# Nanobody design review: the RelE toxin interface

Target, the addiction module toxin RelE from Pseudomonadota: MQVYKTKWFARWADKEGVADPALWAAVGEMNSGLIDANLGGHVYKKRVGIDGRGKSGGLRTLLAFRVGDRAYFVYGFAKNERANVSTKELQALKLLAAQLLGYDARTLAKALAAGELYEVESDE

Starting nanobody (VHH): QVQLQESGGGLVQPGGSLRLSCAASGFTISSKFVSWVRQAPGEGREWVSSIEPGGGNTYYDDSVKGRFTIARDNVKNTLYLLMDSLKSDDTAVYYCTTQAFDYATGSRRAVWGQGTQVTVSS

Here is the predicted structure of the unmutated complex.
Amino acid sequence: MQVYKTKWFARWADKEGVADPALWAAVGEMNSGLIDANLGGHVYKKRVGIDGRGKSGGLRTLLAFRVGDRAYFVYGFAKNERANVSTKELQALKLLAAQLLGYDARTLAKALAAGELYEVESDE
Amino acid sequence: QVQLQESGGGLVQPGGSLRLSCAASGFTISSKFVSWVRQAPGEGREWVSSIEPGGGNTYYDDSVKGRFTIARDNVKNTLYLLMDSLKSDDTAVYYCTTQAFDYATGSRRAVWGQGTQVTVSS
Repeated sequence: MQVYKTKWFARWADKEGVADPALWAAVGEMNSGLIDANLGGHVYKKRVGIDGRGKSGGLRTLLAFRVGDRAYFVYGFAKNERANVSTKELQALKLLAAQLLGYDARTLAKALAAGELYEVESDE
Repeated sequence: QVQLQESGGGLVQPGGSLRLSCAASGFTISSKFVSWVRQAPGEGREWVSSIEPGGGNTYYDDSVKGRFTIARDNVKNTLYLLMDSLKSDDTAVYYCTTQAFDYATGSRRAVWGQGTQVTVSS
């Protein structure tokens, strides 16, 4: 299982306190069928709590593409900011999923080198 | 702490060759994607080449394919870029880069070396 996050998501996650171990745990739960919503187009919704901090913001909602042996975290928000994504936003996310599905290994290596994608590290 | 240090740049004539080195510390060179990226004056950074962890599959930008070779020495913990048939368009600062876990943010971040200058001129 290979897990990635976009540059935008990485910056958002850092600011919100959503660390790589929480993302990896979320993927493990999703692989076991524990998802909060299937939004279609390989887009999945997953809620996570914030580890290692005092109570500061509650739950975070994450949107991830899961295609074959790869997962991409691409968007996130706090529940106090919004309840869900709009239809237009979801259509944009599905276009991004189609683009990421088209990535071959060379394109992925280039994206990692450019800092447009980051690998999510497993402690295991 | 993950660190990268480039060396081996210099002045070379067109058609010449150079070998760049990137010494890695704080991680095993074969455990991560490691890449070469270059930047010419007044331009953005341009991806050159990458090598995968483990099995070591390699990838190149079309502008350098067939002329440049990325390699690593796991014993010396060092990444190389072997550059042949150099052109004036290859003039740039060359960086090696990888991603490393940052305990302060709990996420991966980019790690860059200081860069080494390659100048191709007659």

Numbering is sequential along each chain, not by an antibody scheme. None of these binders has been made or assayed, so all structures and binding effects are predictions.

## The site

The nanobody framework lies against a target helix bearing Ala105, Arg106, Ala109, Lys110, Leu112 and Ala113. CDR3 meets the target's Leu117 to Glu119 strand and a mostly acidic patch formed by its Lys5, Asp14, Asp20 and Glu121. Below, residues belong to the binder unless assigned to the target.

## CDR3, the acidic patch and the target strand

Candidate 1 is p.Ser107Glu + p.Arg109Phe + p.Ala110Trp. In the starting design, Ser107 hydrogen-bonds to target Lys5 and Asp14, while Arg109 and Ala110 graze target Tyr118. Computed binding goes down sharply. The variant cannot be placed reliably, perhaps because bulkier side chains crowd CDR3, though no single mutation can be blamed.

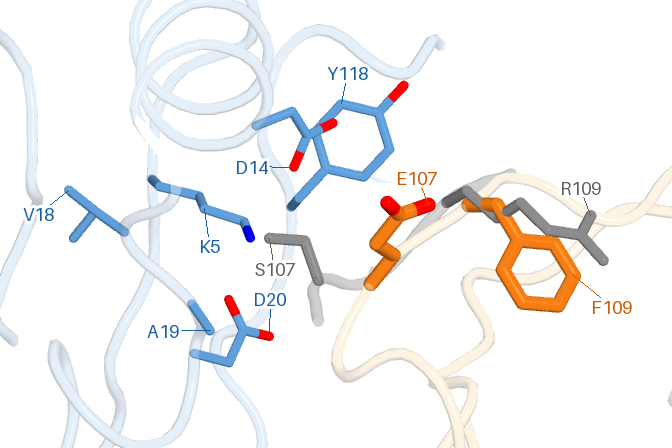
Mutations p.Ser107Glu + p.Arg109Phe are overlaid on the earlier pose near target Lys5, Asp14 and Tyr118, with old side chains gray, new ones orange and target residues blue. Throughout, dashed lines are the polar contacts of just the one model drawn; the text counts only contacts that most of the models share.

Candidate 2 applies p.Tyr59Asp + p.Gln99Met + p.Gly106Val to the start. Tyr59 in CDR2 rests against target Ala105 and Arg106, and Gly106 shares a backbone hydrogen bond with target Asp20. Gln99 hydrogen-bonds to the backbone of target Leu112, Leu117 and Glu119 and lies against target Tyr118. The variant is expected to be a much weaker binder. Its placement is uncertain, and one plausible contributor is that methionine lacks glutamine's hydrogen-bonding amide.

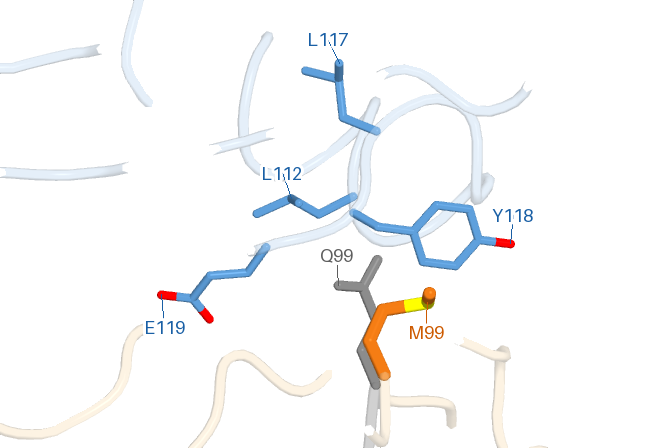
Mutation p.Gln99Met is overlaid on the earlier pose beside target Leu112, Leu117, Tyr118 and Glu119.

Candidate 3 carries p.Gln99Arg + p.Thr105Tyr + p.Arg108Asn. Gln99 holds the target strand, Thr105 brushes target Asp14 and Ala19, and Arg108 has hydrogen bonds to target Asp20 and Glu119 and a salt bridge to target Glu121. The modelled interaction gets far weaker than at the start. No dependable pose emerges, possibly because both the amide at 99 and the charge at 108 are gone.

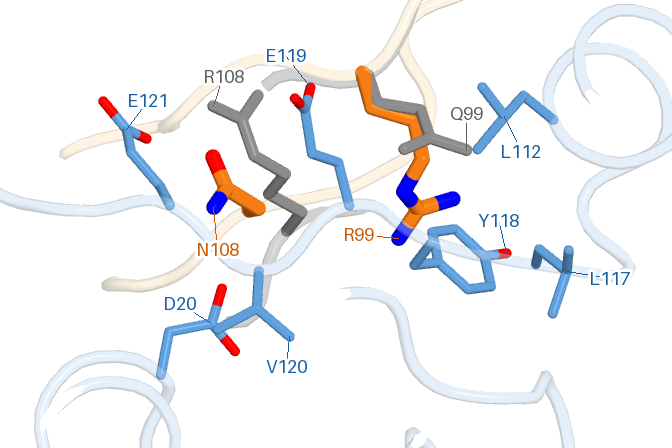
Mutations p.Gln99Arg + p.Arg108Asn are overlaid on the earlier pose near target Asp20, Tyr118, Glu119 and Glu121.

Candidate 4, p.Gln99Tyr, changes only the glutamine that bonds to the target backbone. Computed binding falls far below that of the start. This mutation alone leaves the complex ill defined, which suggests that a rigid ring cannot replace a slender amide that both donates and accepts hydrogen bonds.

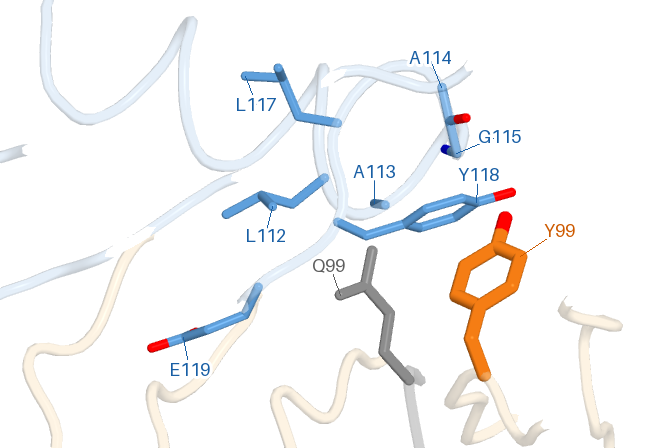
Mutation p.Gln99Tyr appears with target Leu112, Leu117, Tyr118 and Glu119.

Candidate 5, p.Gln99Arg + p.Thr105Tyr + p.Ala110Leu, replaces the same glutamine and two light contacts, Thr105 by target Asp14 and Ala19, and Ala110 by target Tyr118. A much weaker binder is expected, so the start remains the best design so far. There is no trustworthy geometry to inspect, but arginine is longer than glutamine and its side chain cannot accept hydrogen bonds, so it probably matches the strand poorly.

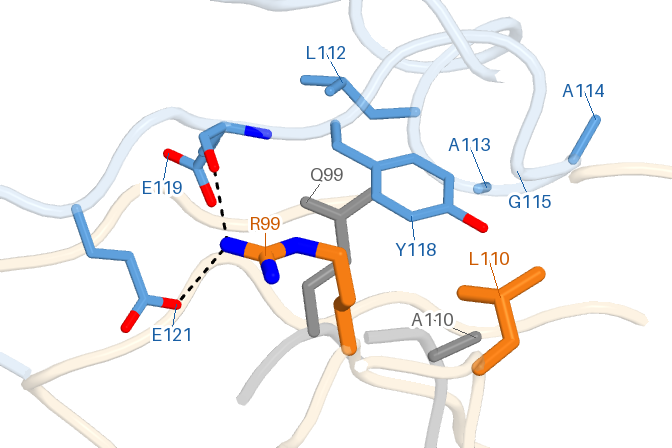
Mutations p.Gln99Arg + p.Ala110Leu appear with target Leu112, Ala113, Tyr118 and Glu119.

## CDR1 and the middle of CDR3

Candidate 6 is p.Phe33Thr + p.Thr105Val + p.Ser107Gly. Phe33 in CDR1 sits against target Ala109 and Leu112, Thr105 skims target Asp14 and Ala19, and Ser107 bonds to target Lys5 and Asp14. Computed binding goes up, making this the best design so far. Thr33 makes no lasting contact, Val105 rests against target Asp14, and Gly107 only grazes target Lys5 and Asp20. These mostly reduced contacts do not explain the gain.

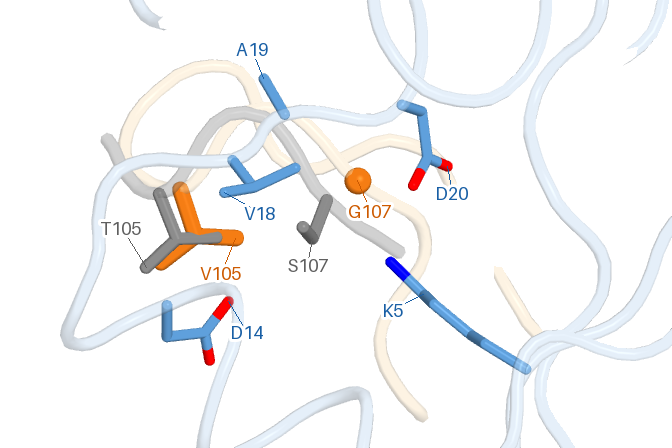
Mutations p.Thr105Val + p.Ser107Gly appear with target Lys5, Asp14, Ala19 and Asp20.

Candidate 7 adds p.Lys32His + p.Gln99Asn + p.Arg108Gly to candidate 6. Lys32 has no persistent target partner, Gln99 bonds to the target backbone, and Arg108 here forms salt bridges with target Glu119 and Glu121. The modelled interaction becomes much weaker. Without a reliable pose the cause is conjecture, but asparagine may hold its amide short of the strand, and glycine cannot pair with the glutamates.

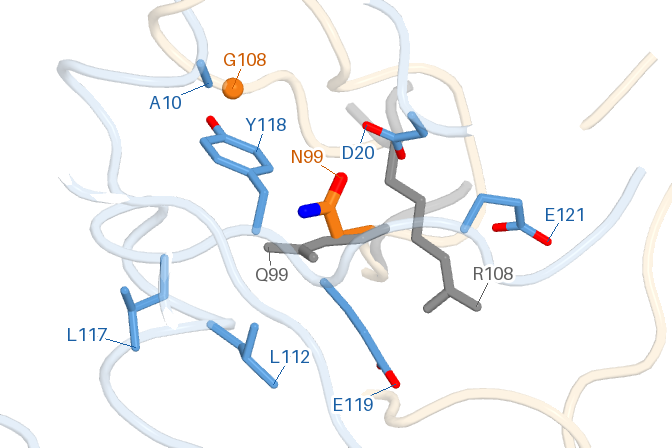
Mutations p.Gln99Asn + p.Arg108Gly are overlaid on the earlier pose near target Leu117, Glu119 and Glu121.

Candidate 8 applies p.Gly107Ser to candidate 6, whose glycine lightly touches target Lys5 and Asp20. It is expected to be a stronger binder and becomes the best design so far. Ser107 hydrogen-bonds to target Asp14, and Phe101 regains contact with target Asp20, so the hydroxyl probably helps seat the loop. The mutations carried forward are p.Phe33Thr + p.Thr105Val, and candidate 6 apparently owes its gain to one or both of them.

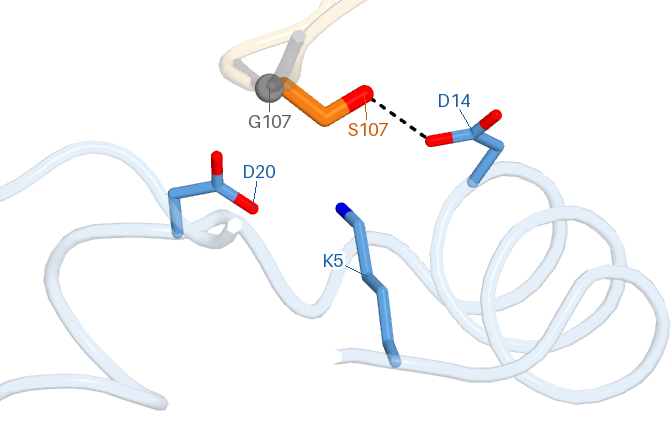
Mutation p.Gly107Ser appears with target Lys5, Asp14 and Asp20.

## CDR2 and the target helix

Candidate 9 makes p.Glu52Leu in candidate 8, at a CDR2 residue that just reaches target Ala105. Computed binding drops steeply. Leu52 brushes target Ala109, while in CDR3 Phe101 leaves target Asp20 and Ser107 trades target Asp14 for target Lys5. Glu52 may therefore help position the loops, since its own slight contact hardly accounts for the loss.

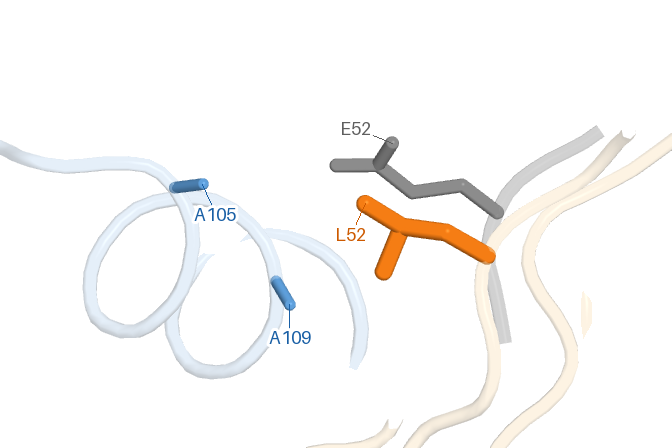
Mutation p.Glu52Leu appears with target Ala105 and Ala109.

Candidate 10 is p.Tyr59Gln + p.Ser107Lys + p.Arg109Ala. In candidate 8, Tyr59 lies against target Ala105 and Arg106, while target Asp14 takes a hydrogen bond from Ser107 and a salt bridge from Arg109. The modelled interaction weakens greatly. No clear binding mode remains, perhaps because both partners of that aspartate are replaced along with a ring that covers the helix.

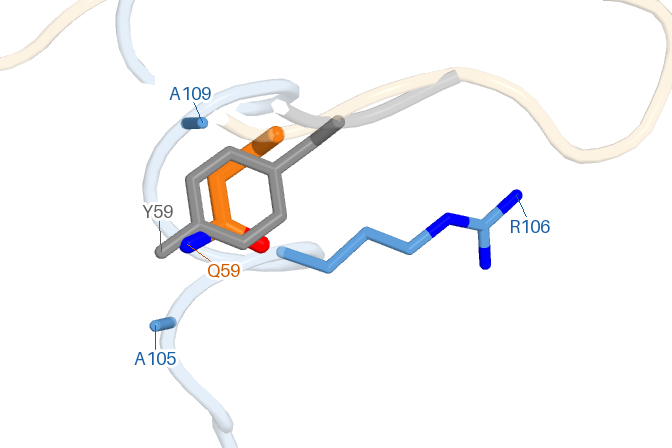
Mutation p.Tyr59Gln appears with target Ala105, Arg106 and Ala109.

Candidate 11 combines p.Tyr59Phe + p.Phe101Val + p.Arg109Lys. Tyr59 meets the target helix, Phe101 lies against target Asp20 and Glu121, and Arg109 pairs with target Asp14. This is expected to be a far weaker binder than candidate 8. Phe59 keeps the helix contacts and adds target Ala109, but Val101 has no stable contact, and Lys109 merely grazes target Tyr118. The two CDR3 mutations are thus the likelier causes, though neither is isolated.

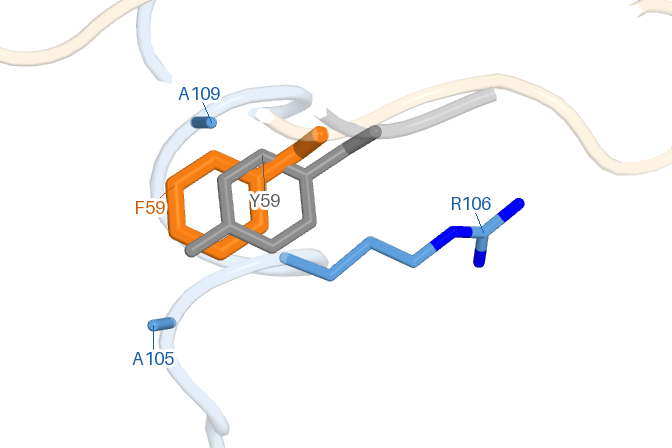
Mutation p.Tyr59Phe appears with target Ala105, Arg106 and Ala109.

## Along the CDR3 loop

Candidate 12, p.Ala110Val, enlarges a residue in slight contact with target Tyr118. Computed binding goes down relative to candidate 8. The pose shifts, with Val110 skimming target Leu112 to Gly115 and Tyr118. Thr33 gains contact with target Leu112 and hydrogen bonds to target Glu119, but Phe101 loses its packing and Gly106 its backbone bond. The branched side chain seems to lever CDR3 away from target Asp20.

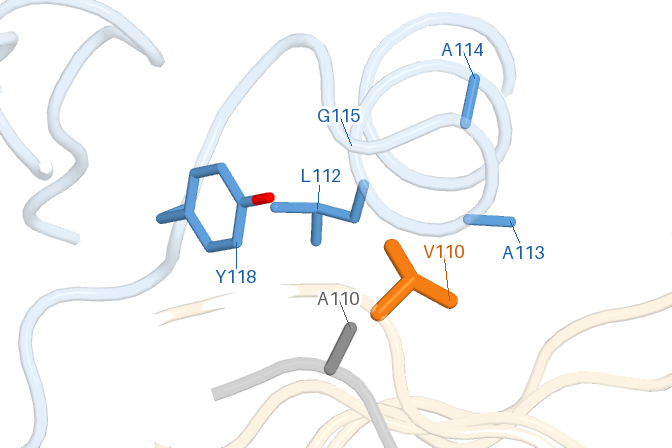
Mutation p.Ala110Val appears with target Leu112 to Gly115 and Tyr118.

Candidate 13, p.Phe101Asn, replaces the ring lying against target Asp20 and Glu121. Compared with candidate 8, the modelled interaction gets much weaker. The binder's position becomes uncertain. Together with the valine in candidate 11, this suggests that position 101 needs a large, flat surface, even among charged neighbors.

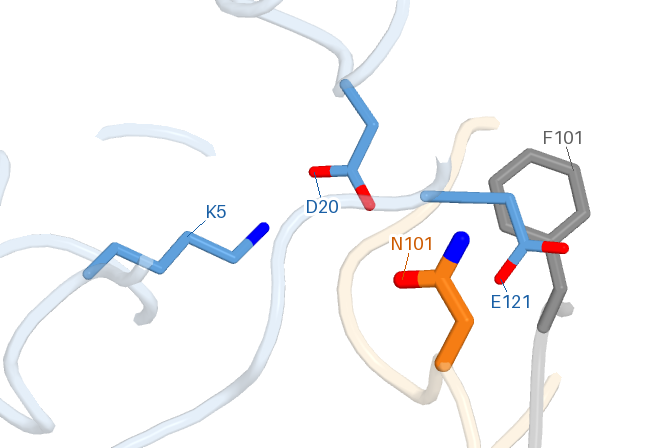
Mutation p.Phe101Asn is overlaid on the earlier pose near target Lys5, Asp20 and Glu121.

Candidate 14 is p.Gln99Thr, at the residue bonded to the backbone of target Leu112, Leu117 and Glu119. Computed binding lands far below that of candidate 8. No credible pose results, and threonine, although polar, is probably too short to bridge those backbone groups.

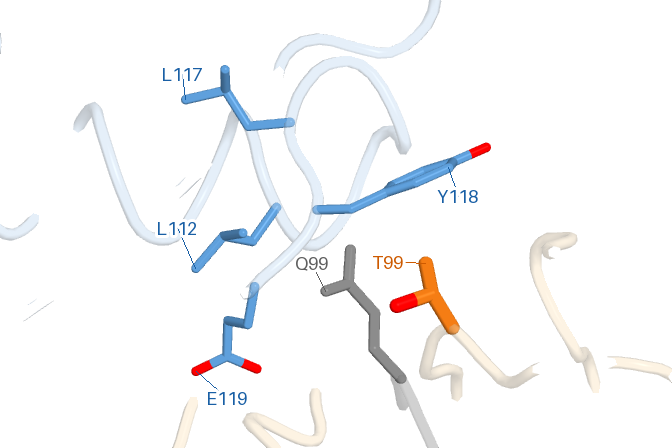
Mutation p.Gln99Thr appears with target Leu112, Leu117, Tyr118 and Glu119.

Candidate 15 carries p.Ser50Gly + p.Gly106Leu + p.Ser107Ala. Ser50 in CDR2 brushes target Ala109, Gly106 bonds to the backbone of target Asp20, and Ser107 bonds to target Asp14. A much weaker binder than candidate 8 is expected. The complex is poorly defined, as with valine at 106 in candidate 2. The loop may need glycine's flexibility there, but other mutations confound both cases.

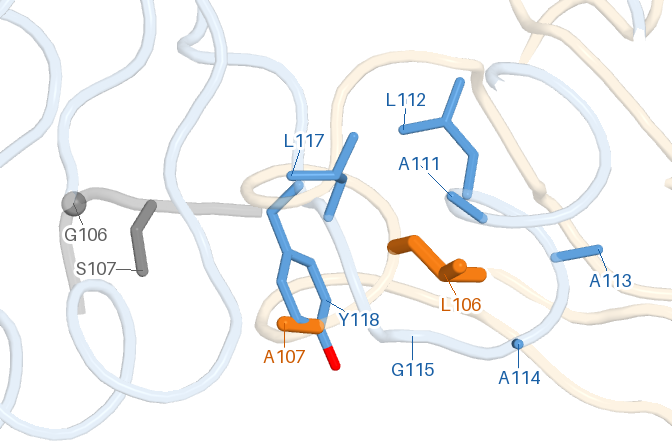
Mutations p.Gly106Leu + p.Ser107Ala are overlaid on the earlier pose, with target Ala111 to Gly115, Leu117 and Tyr118.

Candidate 16, p.Val105Ala, trims a side chain that in candidate 8 only lightly meets target Asp14 and Ala19. Computed binding goes down by a wide margin. The new alanine still grazes target Asp14, so the contacts explain little. Valine's branching may instead help shape the loop.

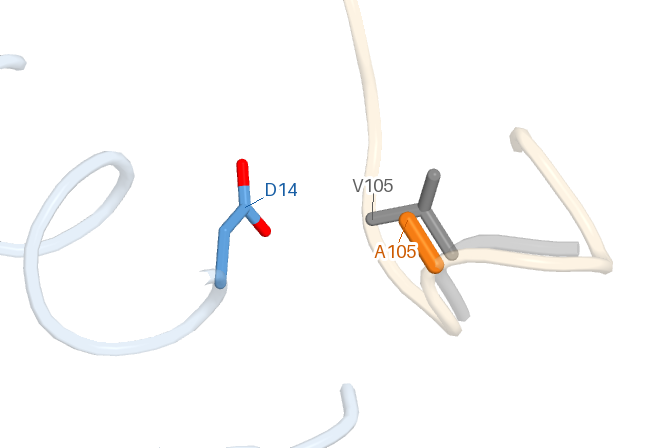
Mutation p.Val105Ala appears with target Asp14.

## The interface as a whole

The best design overall is candidate 8, which differs from the start by p.Phe33Thr + p.Thr105Val. It is expected to be a much stronger binder than the start, and its interface is predicted with moderate confidence.

Its sequence: QVQLQESGGGLVQPGGSLRLSCAASGFTISSKTVSWVRQAPGEGREWVSSIEPGGGNTYYDDSVKGRFTIARDNVKNTLYLLMDSLKSDDTAVYYCTTQAFDYAVGSRRAVWGQGTQVTVSS

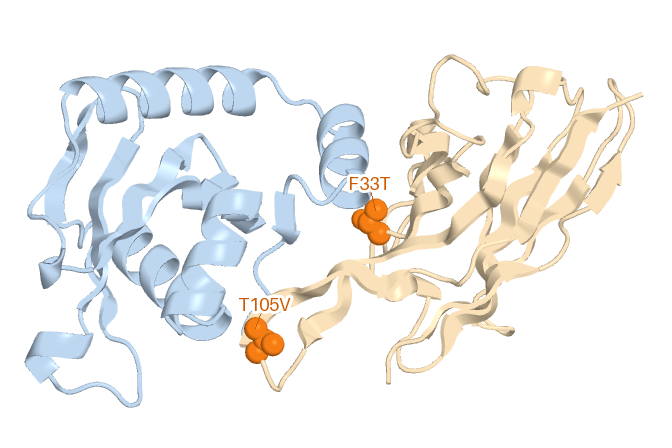
The whole final complex is shown with the target pale blue, the binder pale orange and the side chains that differ from the start as orange spheres.

The predictions favor glutamine at 99, whose amide reaches the target backbone, phenylalanine at 101 against target Asp20 and Glu121, and serine at 107 bonded to target Asp14. Single mutations support each of these. They also favor glutamate over leucine at 52, valine over alanine at 105 and alanine over valine at 110, so a light contact does not mean a position is free to vary. Thr33 is favored only in combination with Val105, as its own effect is never isolated.

Combined mutations give less direct support for flexible Gly106, an aromatic ring at 59, and the positive charges of Arg108, facing target Glu119 and Glu121, and Arg109, facing target Asp14. The framework contacts are never varied: Trp47 lies against target Arg106 and Lys110, and that same target arginine has a hydrogen bond to the Tyr60 backbone and a salt bridge to Asp62. The predictions favor keeping this arrangement and avoiding any replacement of Gln99, smaller side chains at 101 or 105, and added bulk at 106 or 110.